# A nanobody against a bacterial isochorismatase hydrolase

The nanobody covered a patch of a bacterial isochorismatase hydrolase where hydrophobic strand and loop residues lay between two helices, with acidic side chains on both flanks. All structures and binding outcomes described here came from computation, and none was measured.

Target sequence: MLDLDNTALVVIDVQGKLAELMHQKESLFENLARLIQGAQILEMPIILTEQYPKGLGRTIDALSSLMPAVTPVEKITFSCCANPDFSEVLRGLHRKQLLVCGIETHICVYQTTMDLLTAGYEVHIVSDAVSSRSAHNKQLGLERMKSAGAVLTGTEMALFELLHIAQGEKFKQISKLVK

Starting nanobody: QVQLVESGGGLVQAGGSLRLSCAVSGRTFHLFAMGWFRQAPGKEREFVAGILGKGNTTYVADSAKGRFTISRDNAKNSVYLQMDSLKPEDTALYYCAALYIVSPNYLRREKYYEYWGQGTQVTVSS

Numbering runs sequentially along each chain, without an antibody scheme. Mutated residues belong to the binder, and the partners they touched belong to the target.

## CDR3 and CDR2 at the target's loops

Trial 1 made Tyr106Ser in CDR3, where the tyrosine had rested against the target's Glu43. The binder's predicted hold on the target was essentially unchanged, and the starting sequence remained the working design. Serine found no stable partner, suggesting that the tyrosine's contact had contributed little.

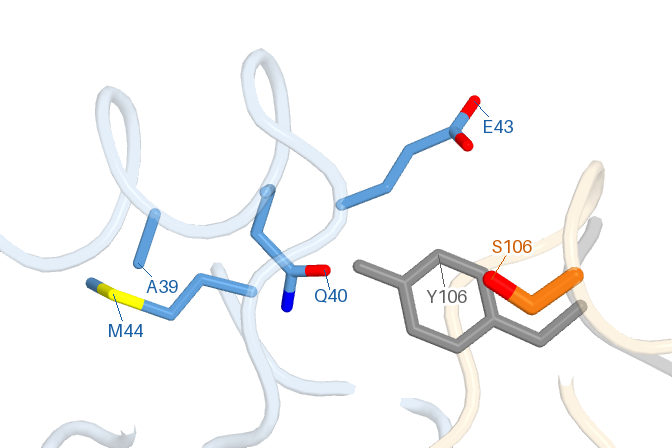
Tyr106Ser near the target's Gln40, Glu43 and Met44, with the old side chain gray, the new one orange and target residues blue. Dashes in these pictures mark polar contacts in a single prediction; some don't hold up in repeat predictions, and the text doesn't count them.

Trial 2 made Gly53Pro in CDR2, where glycine had only grazed Thr71. The variant was predicted to perform far better and became the working design. Proline itself just brushed Ala69 and Thr71, but the binder's Tyr100 gained a hydrogen bond to the target's Leu48 backbone and packing against Val73. The binder's Val102 traded Gln40 and Pro45 for Met67. Proline restricts backbone motion, so it may have steadied CDR2 and helped seat CDR3.

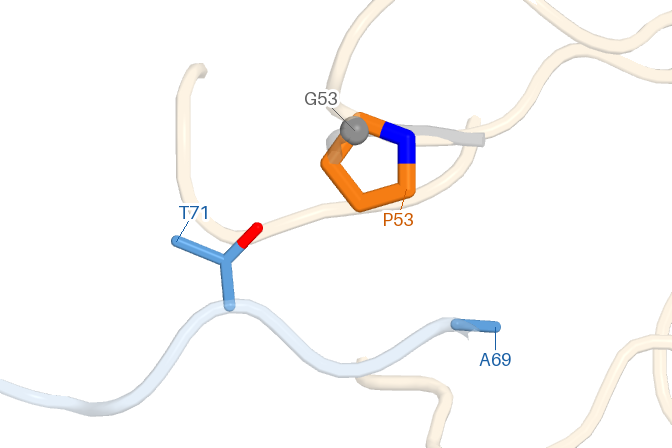
Gly53Pro beside the target's Ala69 and Thr71.

## CDR3 and the flanking helices

Trial 3 combined Val102Ile/Ser103Arg/Tyr112Leu/Tyr115Ser. Val102 had packed against Ile46, Met67 and Val70 and shared a backbone hydrogen bond with Ala69, while Ser103 had skimmed Gln40 and Ala69. Tyr112 had hydrogen-bonded to Glu43, and Tyr115 to Glu88 and Gly92. The model expected greatly diminished binding, and the set was dropped. Ile102 shifted toward Gln40 and Pro45 and lost the backbone bond, Arg103 lay against Gln40, and both tyrosine replacements lost steady contact. No single cause could be separated out.

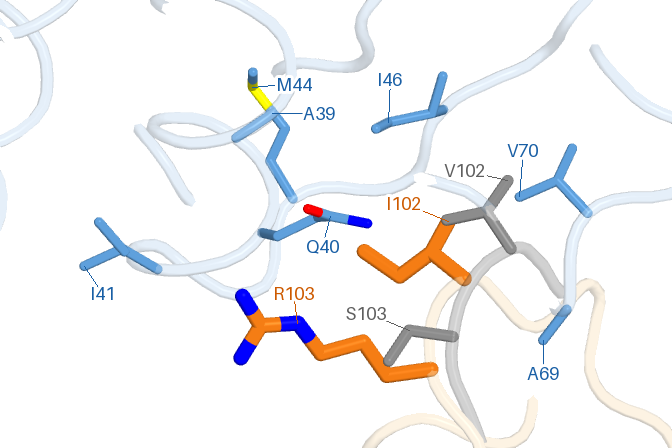
Val102Ile and Ser103Arg near the target's Gln40, Ile46, Ala69 and Val70.

Trial 4 combined Phe32Pro/Leu52Phe/Arg109Leu/Tyr115His. Phe32 had touched Val89, Leu52 had touched Ala69, Arg109 had formed a salt bridge with Glu43, and Tyr115 had bonded to Glu88 and Gly92. Predicted affinity was far lower, so the working design stayed. The variant could not be placed reliably on the target. Proline might have distorted CDR1, and leucine could not form the salt bridge, but both explanations were conjecture.

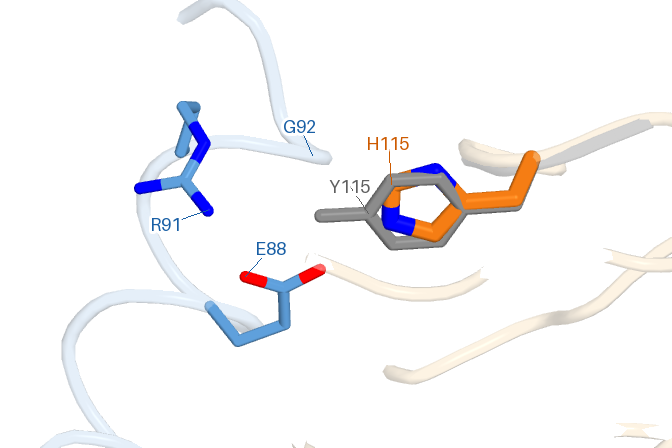
Tyr115His, laid onto the working design's pose, near the target's Glu88, Arg91 and Gly92.

Trial 5 paired Ser103Leu/Glu114Gln. The serine had lain lightly against Gln40 and Ala69, and the glutamate against Gly92 and Leu93. The pair yielded a tighter predicted binder and was carried forward. Leu103 packed against Gln40 and Pro68, while Gln114 kept its predecessor's partners. The binder's Tyr106 gained a hydrogen bond to the Gln40 backbone, and its Lys111 a salt bridge with Glu43. Added nonpolar contact and less negative charge near an acidic surface could each have helped.

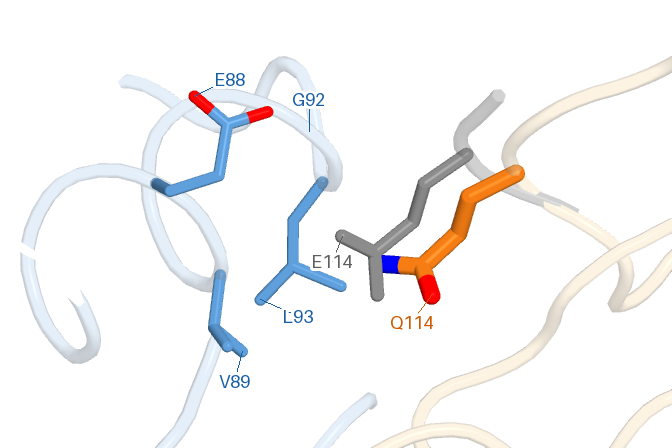
Glu114Gln near the target's Glu88, Val89, Gly92 and Leu93.

## The central strands and their surroundings

Trial 6 combined Arg27Lys/Tyr100Phe/Ile101Arg/Leu103Ile. Arg27 had formed a salt bridge with Asp85. Tyr100 had nestled among Ile46, Ile47, Val70, Val73 and Val89, hydrogen-bonding to the backbone of Leu48 and Thr71. Ile101 had touched Ala69, and Leu103 had touched Gln40 and Pro68. The modelled hold was far weaker, and the set was discarded. No dependable pose emerged. Phenylalanine lacks the hydroxyl that could bond to the target backbone, a plausible cost, although the other mutations may also have mattered.

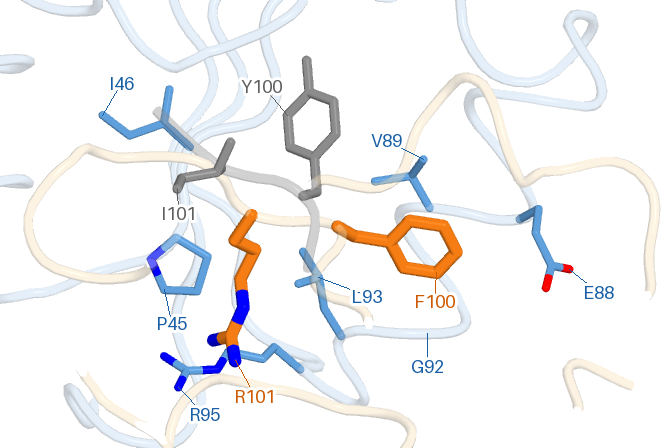
Tyr100Phe and Ile101Arg, with the target's Pro45, Ile46, Val89 and Leu93 among the residues drawn.

Trial 7 paired Leu52Phe/Tyr112Val. The leucine had packed against Ala69, and the tyrosine had packed and hydrogen-bonded against Glu43. The variant performed worse in the prediction and was not kept. Phe52 still reached Ala69, Val112 lost Glu43, and the binder's Tyr100 slipped from Ile46 toward Thr71. The bulkier ring or the branched valine may have altered how the loops sat.

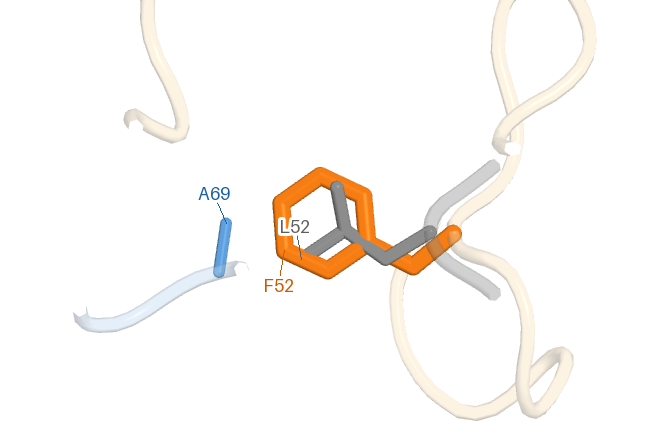
Leu52Phe beside the target's Ala69.

## CDR1 and the helix bearing Glu88

Trial 8 paired His30Ser/Phe32Trp. The histidine had made only glancing contact with Thr71 and Asp85, as had the phenylalanine with Val89. The model expected roughly unaltered binding, so neither was adopted. Ser30 stayed marginal, Trp32 packed against Val89, and the binder's Tyr115 lost a hydrogen bond to Glu88. Extra aromatic surface here apparently brought no net gain.

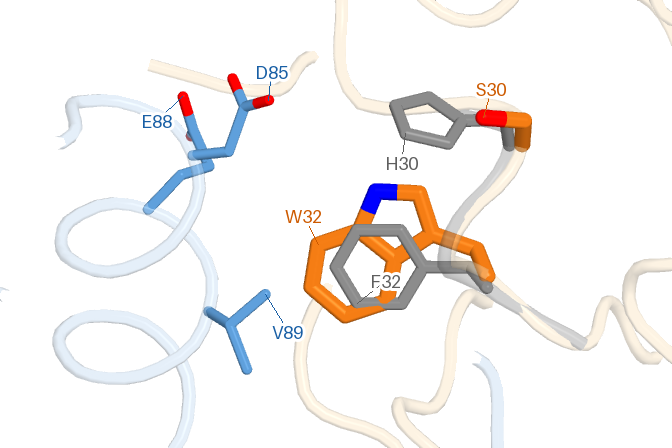
Phe32Trp and His30Ser near the target's Asp85, Glu88 and Val89.

Trial 9 made Tyr115Gln, replacing a ring that had hydrogen-bonded to Glu88 and rested on Gly92. Predicted affinity seemed about the same, and the working design stood. Glutamine scarcely reached Gly92, while the binder's Thr28 gained a hydrogen bond to Glu88, and its Thr28 and Phe32 packed against Val89. CDR1 may have compensated for the lost contacts.

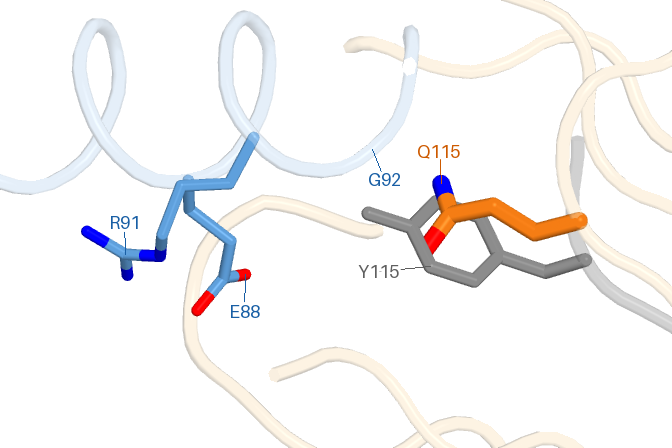
Tyr115Gln near the target's Glu88, Arg91 and Gly92.

## The strand surface and the Ala69 loop

Trial 10 combined Leu31Ile/Pro53Leu/Tyr100Leu/Tyr112His. Leu31 had covered Thr71 and Val73, Pro53 had touched Thr71, Tyr100 had occupied the hydrophobic center, and Tyr112 had bonded to Glu43. The combination yielded a far looser predicted binder and was set aside. Ile31 and Leu100 packed only against Val89, while Leu53 and His112 had no lasting contacts. Losing the tyrosine's reach and backbone bonds at position 100 probably hurt, as may losing the proline.

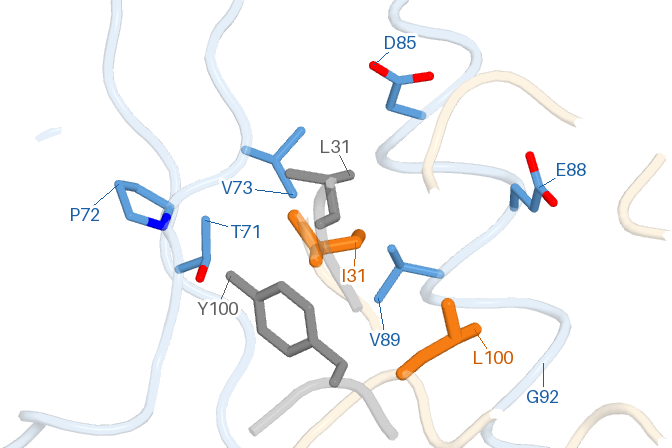
Tyr100Leu and Leu31Ile near the target's Thr71, Val73 and Val89.

Trial 11 made Val102Gly, removing a side chain that had packed against Ile46, Met67 and Val70 while its backbone bonded to Ala69. The predicted hold was far weaker, so valine stayed. Glycine merely brushed Gln40 and Val70, and the backbone bond disappeared. The binder's Tyr100 also lost Ile46 and Val73, and its Leu103 lost Pro68. Valine probably both filled a hydrophobic niche and braced the neighboring residues.

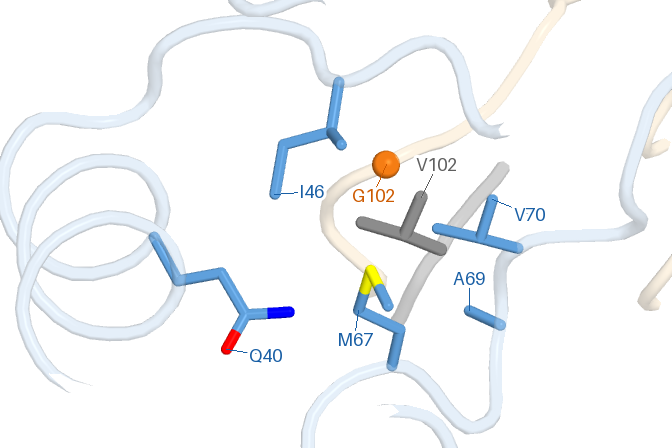
Val102Gly among the target's Ile46, Met67, Ala69 and Val70.

## The Gln40 to Pro45 edge and neighboring contacts

Trial 12 combined Phe32Leu/Gly55Asp/Ile101Val/Tyr106Trp. Phe32 had grazed Val89, Gly55 had lacked a steady partner, Ile101 had touched Ala69, and Tyr106 had bonded to the Gln40 backbone. The variant was predicted to perform better and became the working design. Trp106 packed against Glu43 and Met44, Val101 retained Ala69, and Leu32 and Asp55 made no persistent contact. The binder's Arg27 gained packing against Glu88, though its Tyr100 lost Ile46 and Val73. Tryptophan's broad ring may have suited this edge, but its contribution was not isolated.

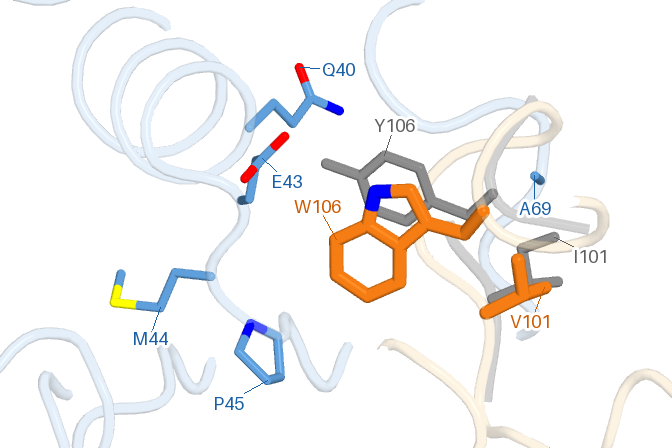
Tyr106Trp and Ile101Val near the target's Glu43, Met44 and Ala69.

Trial 13 paired Pro53Leu/Leu103Lys. The proline had lightly touched Thr71, and the leucine had packed against Gln40. The model expected sharply diminished binding, and both were rejected. Leu53 had no regular partner, whereas Lys103 kept Gln40 and added a hydrogen bond to its backbone. These contacts did not explain so large a drop, though loss of proline's rigidity would fit trial 2.

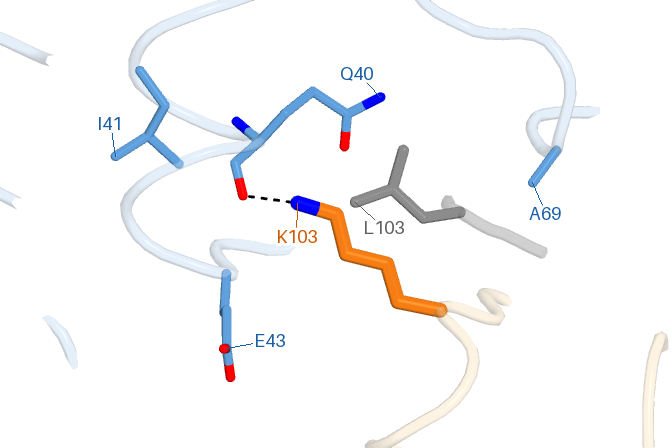
Leu103Lys near the target's Gln40, Ile41 and Glu43.

Trial 14 paired Leu31Val/Tyr112Asn. The leucine had spanned Thr71 and Val73, and the tyrosine had bonded to Glu43. Computed affinity appeared about the same, and neither was retained. Val31 kept only Thr71, Asn112 lost Glu43, and the binder's Tyr100 regained Ile46 and Val73. The Tyr112 contact thus looked dispensable, so its loss alone was unlikely to explain trials 3, 7 and 10.

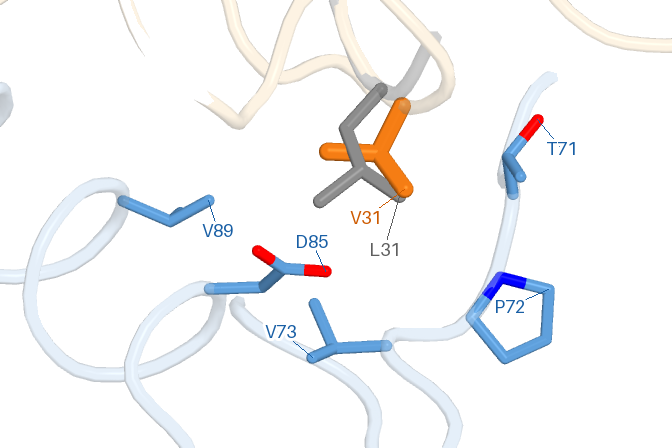
Leu31Val near the target's Thr71, Pro72 and Val73.

Trial 15 paired Tyr112Phe/Tyr115Arg. Tyr112 had packed and hydrogen-bonded against Glu43, and Tyr115 had rested on Gly92. The pair yielded a predicted binder roughly equivalent to the working design, which was kept. Phe112 preserved the packing without the bond, and Arg115 only grazed His94. Both positions again seemed to tolerate some substitutions.

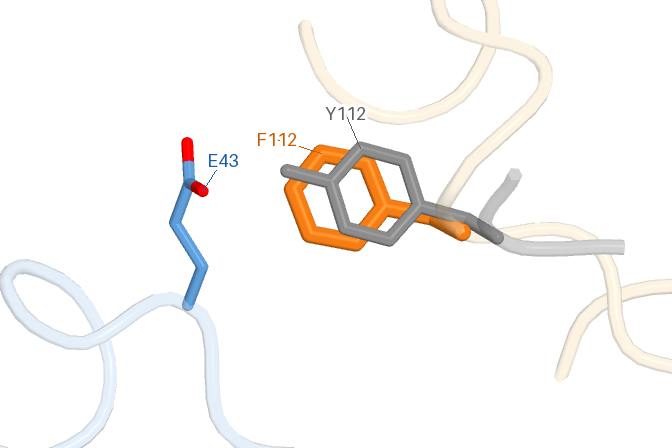
Tyr112Phe beside the target's Glu43.

Trial 16 combined Arg27Lys/Lys54Ser/Leu103Val/Trp106Tyr. Arg27 had lain along Pro84, Asp85 and Glu88, forming a salt bridge with Asp85. Lys54 had skimmed Thr71, Leu103 had touched Gln40, and Trp106 had covered Glu43 and Met44. The predicted hold was far weaker, and the set was dropped. Lys27 hardly reached Asp85, Ser54 packed against Thr71, Val103 moved to Glu43, and Tyr106 bonded to the Glu43 backbone but lost Met44. The binder's Lys111 also lost its salt bridge with Glu43. Weakened contacts on both acidic flanks probably contributed.

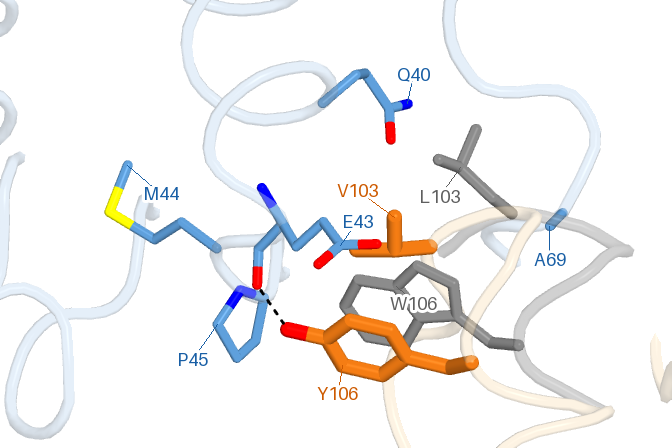
Trp106Tyr and Leu103Val near the target's Gln40, Glu43 and Met44.

## The whole interface

The best design came from trial 12 and carried Phe32Leu/Gly53Pro/Gly55Asp/Ile101Val/Ser103Leu/Tyr106Trp/Glu114Gln. It was predicted to bind far better than the starting nanobody, with a confidently modelled interface.

Final sequence: QVQLVESGGGLVQAGGSLRLSCAVSGRTFHLLAMGWFRQAPGKEREFVAGILPKDNTTYVADSAKGRFTISRDNAKNSVYLQMDSLKPEDTALYYCAALYVVLPNWLRREKYYQYWGQGTQVTVSS

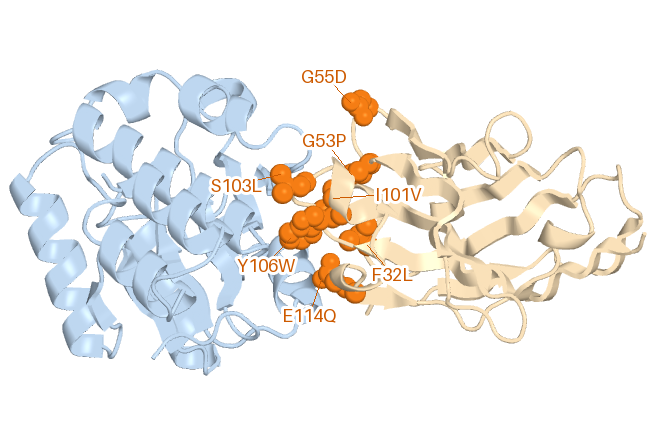
The final complex, with the target pale blue, the binder pale orange and side chains that differ from the start as orange spheres.

The predictions favored a CDR3 core of Tyr100, combining ring packing with hydrogen bonds to the target's Leu48 and Thr71 backbone, and Val102, a compact hydrophobic group against Ile46. They also favored Pro53, which helped despite little direct contact. The effects of Pro53 and Val102 were shown by single mutations, whereas the case for Tyr100 rested on combinations.

On the flanks, also from combined mutations, the predictions favored the binder's Arg27 against Asp85, Leu103 against Gln40, Trp106 over Glu43 and Met44, and neutral Gln114 near Gly92, with Lys111 pairing with Glu43. Binder positions 30, 31, 112 and 115 accepted some replacements without gain. The clearest thing to avoid was glycine at 102, while every variant that replaced Tyr100, Pro53 or Arg27 was also predicted to bind far worse.